The target is a STAS/SEC14 domain-containing protein, or possibly just one domain of it. The binder is a nanobody (VHH), and its site is a largely helical surface edged by loops.

Target sequence: MNNENPRIEWSQISGKECLRFIFGERLTVKEAEVAISEWRKAFQSRIDKSIILIWDCNKMKGYDSDARVKWTEALKEMKSQIDSIWLISESQIIRMGASVMGFFTSLEIKAISSEAEIAV

Starting nanobody: QVQLQESGGGLVQAGGSLRLSCAASGRTSSLVTMGWFRQAPGKEREFVAAVILVIGKTYYADSVKGRFTISRDNAKNTVFLQMNSLKPEDTAVYYCAGAEEGDGNFDNEENFYWGKGTQVTVSS

A model of the two together, with the target as the first chain:
């Protein structure tokens, strides 16, 4: 039985499809590679749709540097199918990292402290 | 390699102000962010403020919002922390930190460059 980090699941907000990533405390580079493969497959199953990404980082305390690099590359790869990106964390450091990533991908990553702040 | 040097700490009465400076030297073009952490005696080091150097976006701990302002002078590879309305609970050693692109090991902070720290003491 494998523990998945992040757990990836479909959901909806106001009738729009969301791909939700629920992260544990630390994302390793190997976990990121597996998650990116699942993310790519999920987007391929919805090839004609724009998808909202929700990154639940409430438990996250850190990640491997290589995991962050691979995640940025995946964002660039799948950019055309992304409607918007919401990152949830009470950590200023995690939210700051999201803004750095948004800069390098030319995507707005909306880093918020509570899921209640999501507005679609 | 990057070296960080803080200055501007000292003793100030509650309600007062101080301005901290952090000058970066060495291979500074590799830095993406710079910021400030602090550590009070017997407590863990905590985030205070940061700025993303190329775009100027700033981040603040809730405990200092509205009182502290981080700013930068990219030509001098320097960041500043203007601390206003200081409280005794702001007493700590303040550390400058810098991070490169791709550094993501925040739980150990081993990939950050750290200054030696400057003492800020706020008396009642």
């Amino acid at each position: 039985m494998n523990n998945e980090n992040p757990r990836i699941e479909w959901s909806q907000i106001s009738g729009k499809e969301c791909l939700r990533f629920i992260f544990g405390e630390r994302l390793t580079v190997k976990e990121a590679e597996v998650a990116i493969s699942e993310w790519r497959k999920a987007f391929q199953s919805r090839i004609d749709k724009s998808i909202i990404l929700i990154w639940d980082c409430n438990k996250m305390k850190g990640y491997d540097s290589d995991a962050r690099v691979k995640w940025t590359e995946a964002l660039k790869e799948m950019k055309s199918q992304i409607d918007s990106i919401w990152l949830i964390s009470e950590s200023q450091i995690i939210r700051m990292g999201a803004s750095v990533m948004g800069f390098f991908t030319s995507l707005e990553i909306k880093a918020i402290s509570s899921e209640a702040e999501i507005a679609v | 390699q990057v070296q960080l040097q803080e200055s501007g700490g000292g003793l100030v009465q509650a309600g007062g102000s101080l301005r901290l400076s952090c000058a970066a030297s060495g291979r500074t073009s590799s830095l993406v962010t710079m910021g400030w952490f602090r550590q009070a005696p017997g407590k863990e080091r905590e985030f205070v403020a940061a700025v993303i150097l190329v775009i100027g976006k700033t981040y603040y701990a809730d405990s200092v919002k509205g009182r502290f302002t981080i700013s930068r002078d990219n030509a001098k590879n320097t960041v500043f922390l203007q601390m206003n309305s200081l409280k005794p609970e702001d007493t700590a050693v303040y550390y400058c930190a810098g991070a490169e692109e791709g550094d993501g090991n925040f739980d150990n902070e081993e990939n950050f460059y750290w200054g030696k720290g400057t003492q800020v003491t706020v008396s009642s």

Residues are numbered sequentially along each chain, without an antibody numbering scheme. Every structure and outcome here comes from structure prediction, and nothing has been measured.

At the start, the binder's CDR2 lies along the target's Met96, Ser99, Val100 and Phe103, while framework residues cover the target's Gln92 and Ile93. CDR1 and CDR3 add contacts around them. Each variant makes one swap in the template, meaning the best design so far, and is compared with it.

## Variant 1: Phe106Gln

Phe106Gln, in CDR3, is predicted to be harmful. The original phenyl ring rests against the target's Ile93, a natural pairing of nonpolar groups. With glutamine, the model cannot place the nanobody reliably, perhaps because a polar amide is a poor cover for isoleucine. The starting design remains the template.

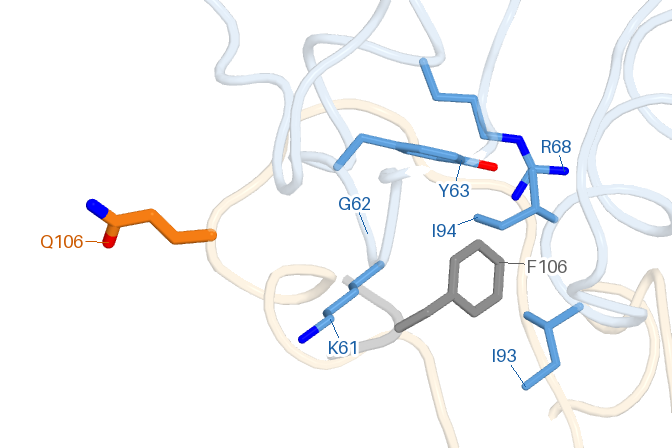
Phe106Gln near the target's Tyr63, Arg68 and Ile93, with the old side chain gray, the new one orange and target residues blue. Each close-up shows one of several predicted models, with close polar atoms joined by dashes; the text goes by what most predictions agree on, which may be fewer bonds.

## Variant 2: Phe106Asn

Phe106Asn also scores below the template. Asparagine offers the same amide as glutamine on a shorter stalk, with even less carbon to set against the target's Ile93. The binding mode is again uncertain, and phenylalanine stays.

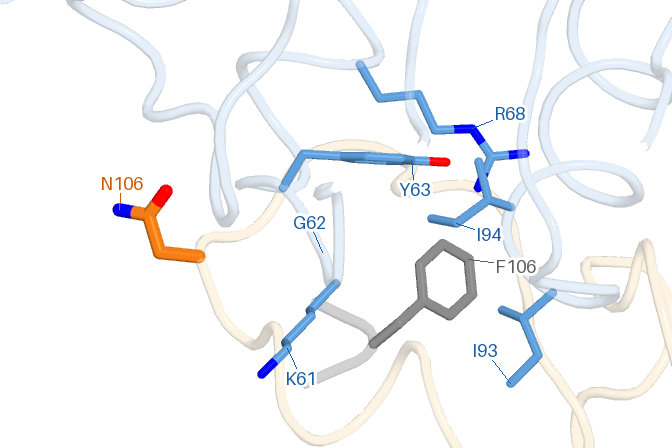
Phe106Asn beside the target's Tyr63, Arg68 and Ile93.

## Variant 3: Asp103Pro

The CDR3 swap Asp103Pro ranks lower and is dropped. The aspartate only grazes the target's Ser65 and Arg68, yet no dependable complex emerges without it. Proline removes a negative charge near an arginine, restricts the backbone and lacks an amide hydrogen. Any of these could matter.

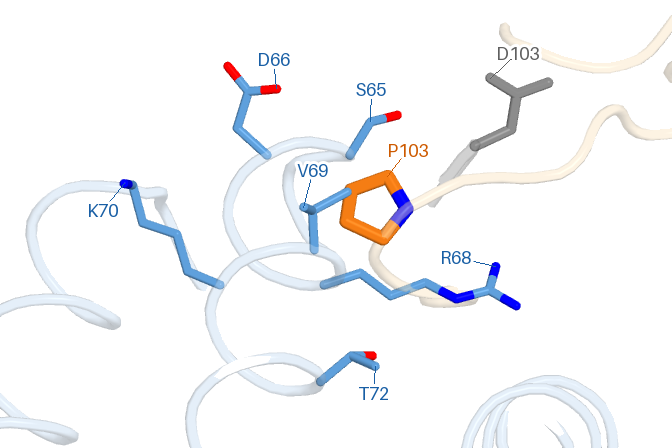
Asp103Pro with the target's Ser65, Asp66 and Arg68.

## Variant 4: Asp107Tyr

Asp107Tyr, further along CDR3, is predicted to be harmless. Aspartate just brushes the target's Lys61 and Gly62, whereas tyrosine lies against the target's Tyr63, Gly97 and Met101 and hydrogen bonds to the Gly97 backbone. The richer contacts bring no clear gain, so the template keeps aspartate.

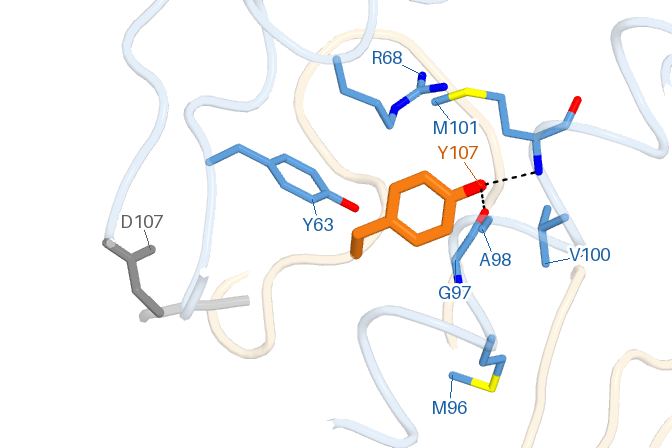
Asp107Tyr among the target's Tyr63, Gly97 and Met101.

## Variant 5: Asn111Tyr

With Asn111Tyr, late in CDR3, the design ranks lower. Asparagine hydrogen bonds to the target's Ser65, and the tyrosine variant has no well-defined placement. Tyrosine can form hydrogen bonds too, but its hydroxyl sits much farther from the backbone and may overshoot the serine. Asparagine is retained.

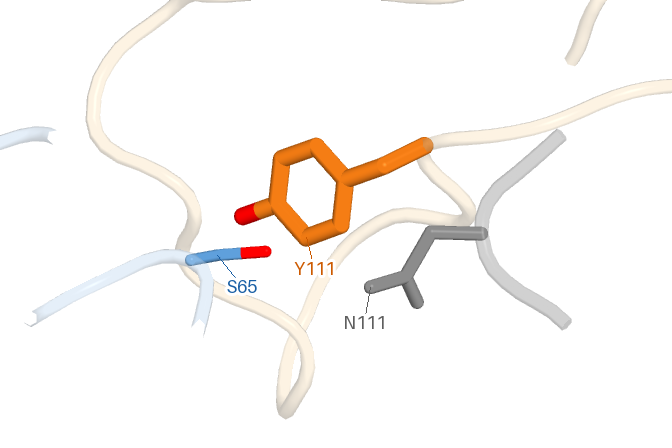
Asn111Tyr next to the target's Ser65.

## Variant 6: Phe106Leu

Phe106Leu scores below the template. Leucine keeps this CDR3 position nonpolar and ought to suit the target's Ile93, but the model is unsure of the complex, just as with the amides. Polarity alone therefore cannot explain the results here. The ring's size or flat shape probably matters, and it stays.

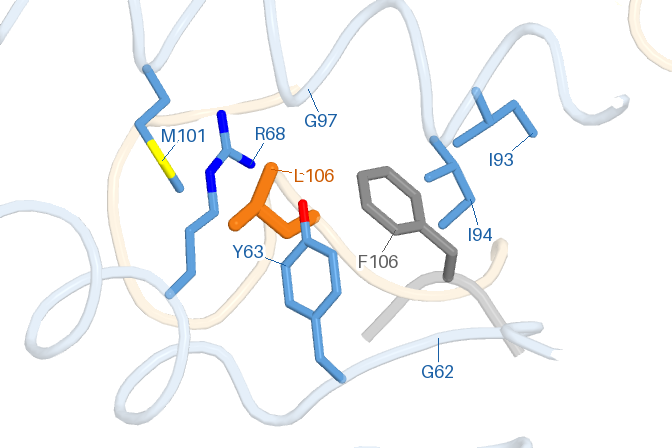
Phe106Leu with the target's Tyr63, Ile93 and Gly97.

## Variant 7: Tyr59Asp

In CDR2, Tyr59Asp is predicted to be harmful and is set aside. Tyrosine does double duty, leaning on the target's Met96 and hydrogen bonding to its Ser99. The aspartate variant finds no convincing fit, plausibly because it trades that ring for a short, charged group beside a methionine.

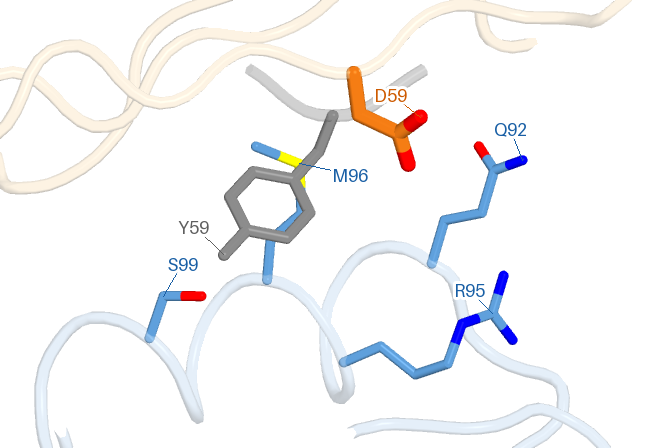
Tyr59Asp facing the target's Gln92, Met96 and Ser99.

## Variant 8: Gly102Thr

Gly102Thr ranks level with the template. This CDR3 glycine has only glancing contact with the target's Ser65 and Val69, while threonine settles against the target's Met96, Gly97 and Val100. The change of partners suggests a repositioning, which brings no net advantage. Glycine is kept.

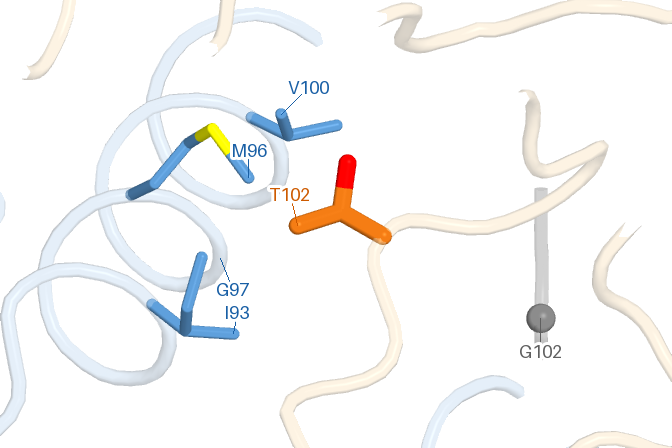
Gly102Thr near the target's Met96, Gly97 and Val100.

## Variant 9: Thr33Asn

The CDR1 swap Thr33Asn scores below the template and is discarded. Threonine lightly touches the target's Met96 and Val100, and with asparagine the docking becomes doubtful. Giving up a methyl group for a more polar side chain seems a poor match for these greasy neighbors.

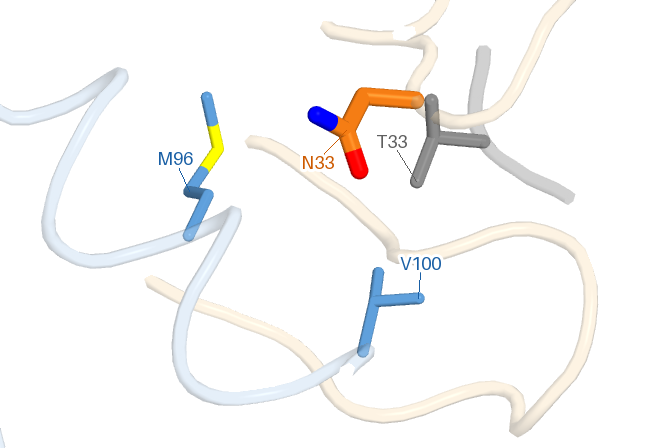
Thr33Asn opposite the target's Met96 and Val100.

## Variant 10: Thr33Val

Thr33Val is predicted to be harmless. Valine keeps threonine's branched shape but has a methyl in place of the hydroxyl, and it makes firmer contact with the target's Met96. Next door, the binder's Val32 loses touch with the target's Val100. The effects may cancel, and the swap is not adopted.

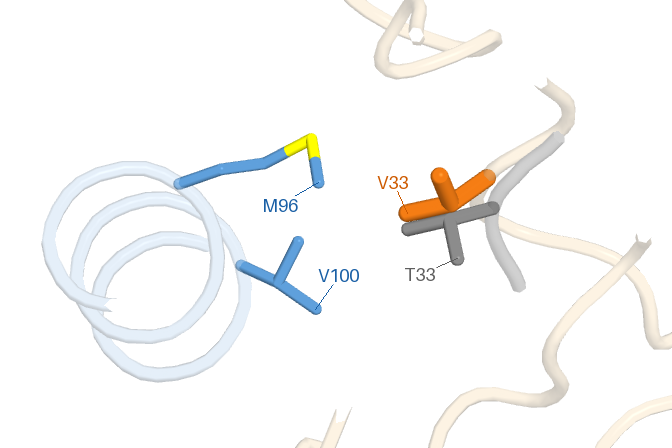
Thr33Val alongside the target's Met96 and Val100.

## Variant 11: Tyr59Leu

Back in CDR2, Tyr59Leu ranks lower. Leucine could in principle cover the target's Met96, but it cannot replace the hydrogen bond to the target's Ser99, and no trustworthy arrangement appears. Taken with the aspartate result, this suggests the position needs tyrosine's combination of ring and polar tip. Tyrosine stays.

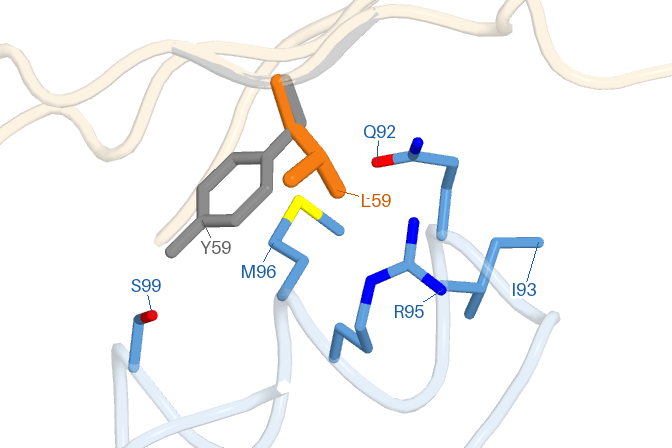
Tyr59Leu with the target's Gln92, Met96 and Ser99.

## Variant 12: Ile52Lys

Ile52Lys, also in CDR2, is predicted to be harmful. Isoleucine nestles against the target's Ser99 and Val100, while lysine leaves the nanobody's position unresolved. A likely reason is the cost of burying a charge where neither neighbor can balance it. The template is unchanged.

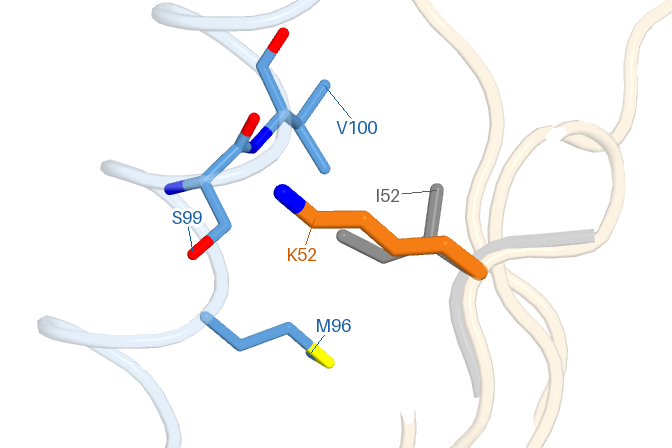
Ile52Lys by the target's Met96, Ser99 and Val100.

## Variant 13: Ile52Arg

Ile52Arg likewise scores below the template. Arginine is larger than lysine and better at hydrogen bonding, but it too yields no credible replacement for isoleucine's fit against the target's Ser99 and Val100. This spot appears to dislike long, positively charged side chains, and isoleucine remains.

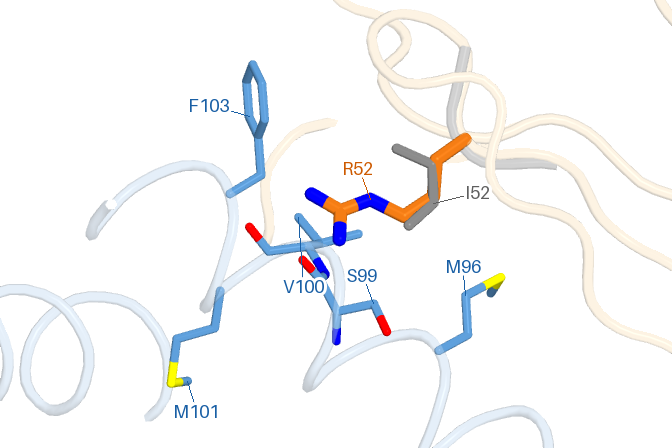
Ile52Arg with the target's Ser99, Val100 and Phe103.

## Variant 14: Phe112Tyr

Phe112Tyr, near the end of CDR3, ranks higher and becomes the new template. Neither ring makes a consistent contact with the target, so the contacts do not explain the gain. The added hydroxyl might influence how CDR3 sits on the nanobody, but that is conjecture.

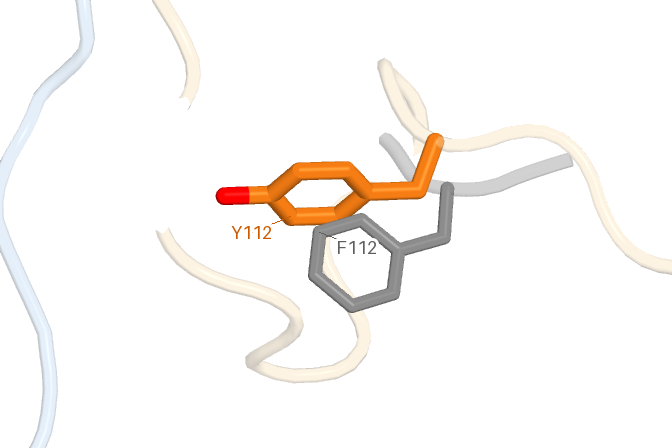
Phe112Tyr, with no target residue close enough to be drawn.

## Variant 15: Thr33His

Thr33His scores far below the new template. In that template, the CDR1 threonine sits directly against the target's Met96. With histidine, the model cannot settle on a complex, probably because the imidazole is too bulky and polar for the space. Threonine is kept.

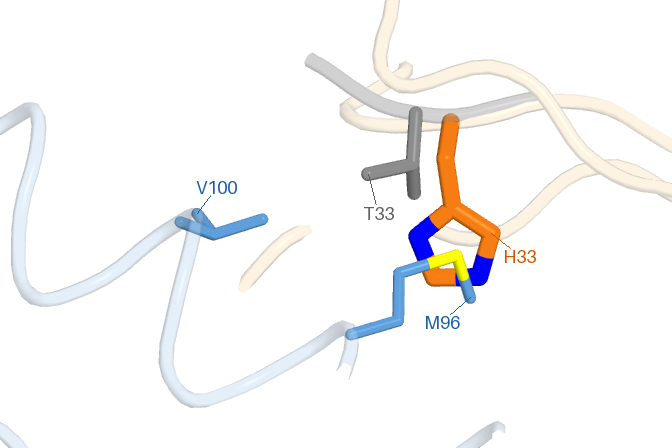
Thr33His close to the target's Met96 and Val100.

## Variant 16: Gly104Glu

Gly104Glu, in CDR3, ranks far higher and is carried forward. Glycine merely skims the target's Tyr63, Arg68, Ile93, Met96 and Gly97. Glutamate forms a salt bridge with the target's Arg68 and lies against its Gly97 and Val100. It seems to fill unused space while delivering a complementary charge.

The surroundings adjust as well. The binder's Glu101 gains its own salt bridge to Arg68, and its Tyr59 now touches the target's Gln92. Backbone hydrogen bonds from the binder's Tyr60 to Gln92 and from its Gly102 to Arg68 are lost, apparently an affordable trade.

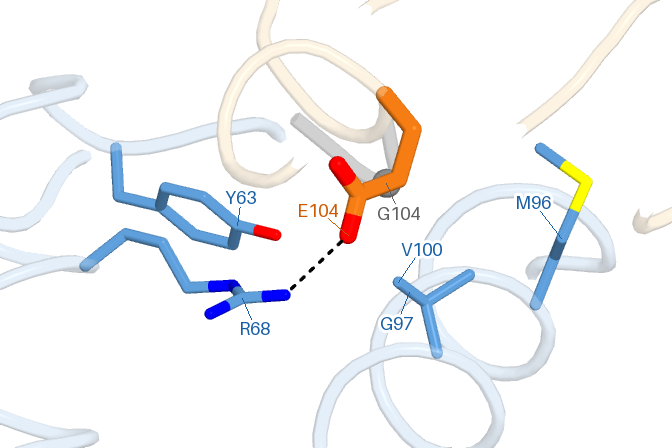
Gly104Glu among the target's Tyr63, Arg68, Gly97 and Val100.

## Variant 17: Thr33Val

Thr33Val, now on the template carrying Tyr112 and Glu104, is predicted to be helpful and is adopted. Both threonine and valine contact the target's Met96, and the binder's Val32 again lets go of the target's Val100. This time, however, the binder's Glu104 gains a hydrogen bond to the target's Tyr63, and its Asp107 gains one to the Tyr63 backbone.

Valine may seat CDR1 in a way that suits the altered CDR3. Since the same swap made no clear difference earlier, its value appears to depend on the rest of the design.

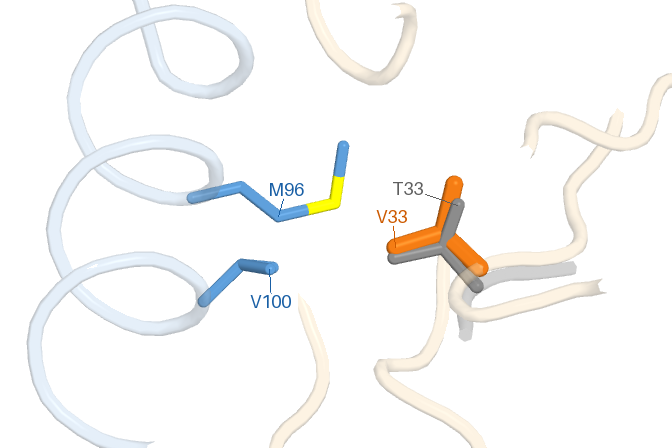
Thr33Val against the target's Met96, with its Val100 nearby.

## Variant 18: Glu101Asp

The CDR3 swap Glu101Asp ranks far lower and is not kept. Aspartate preserves both the salt bridge to the target's Arg68 and the contact with its Phe104, and the binder's Gly102 gains a backbone hydrogen bond to the target's Ser65. But in the framework, the binder's Phe37 loses the target's Ile93, and its Phe47 loses the target's Gln92.

With one methylene less, the side chain may hold its partners only by tilting the nanobody and loosening those distant contacts.

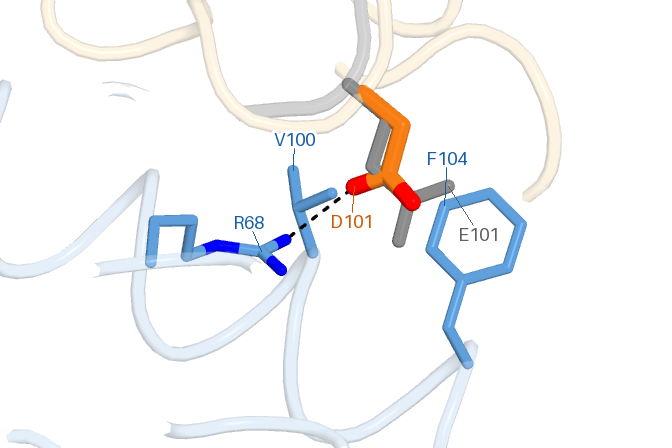
Glu101Asp with the target's Arg68, Val100 and Phe104.

## What the predictions favor

The best design overall is variant 17, which combines Thr33Val, Gly104Glu and Phe112Tyr. It ranks far higher than the start, although its predicted interface is only moderately confident.

Final nanobody: QVQLQESGGGLVQAGGSLRLSCAASGRTSSLVVMGWFRQAPGKEREFVAAVILVIGKTYYADSVKGRFTISRDNAKNTVFLQMNSLKPEDTAVYYCAGAEEGDENFDNEENYYWGKGTQVTVSS

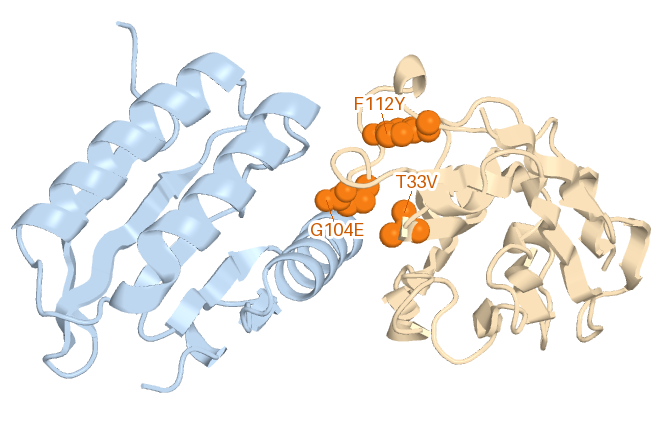
The whole final complex, with the target pale blue, the binder pale orange and the side chains that differ from the start as orange spheres.

The predictions favor close nonpolar cover for the target's Met96, supplied by the binder's Val33, Ala50, Ile52, Tyr59 and Phe106, the last having shifted over from the target's Ile93. Position 33 prefers a small branched side chain, and 52 a hydrophobic one. Positions 59 and 106 do best with their aromatic rings, with Tyr59 also hydrogen bonding to the target's Ser99. Around this core, the binder's Phe37 and Phe47 cover the target's Ile93, its Val54 and Ile55 meet the target's Phe103, and its Val32 meets the target's Phe104, though none of these was varied.

On the polar side, the favored arrangement is glutamate at binder positions 101 and 104, both reaching the target's Arg68. The binder's Asp103 hydrogen bonds to the target's Ser65, its Asn105 and Asp107 engage the Tyr63 backbone, and Asp107 also pairs with the target's Arg26. Tyrosine is preferred at binder position 112 for reasons that remain unclear.

In the binder, the predictions argue against positive charge at 52, asparagine or histidine at 33, losing the rings at 59 or 106, proline at 103, tyrosine at 111 and a shorter acid at 101. Extra contacts alone are no sure gain, and even a conservative swap can be costly if the framework loses its hold on the target.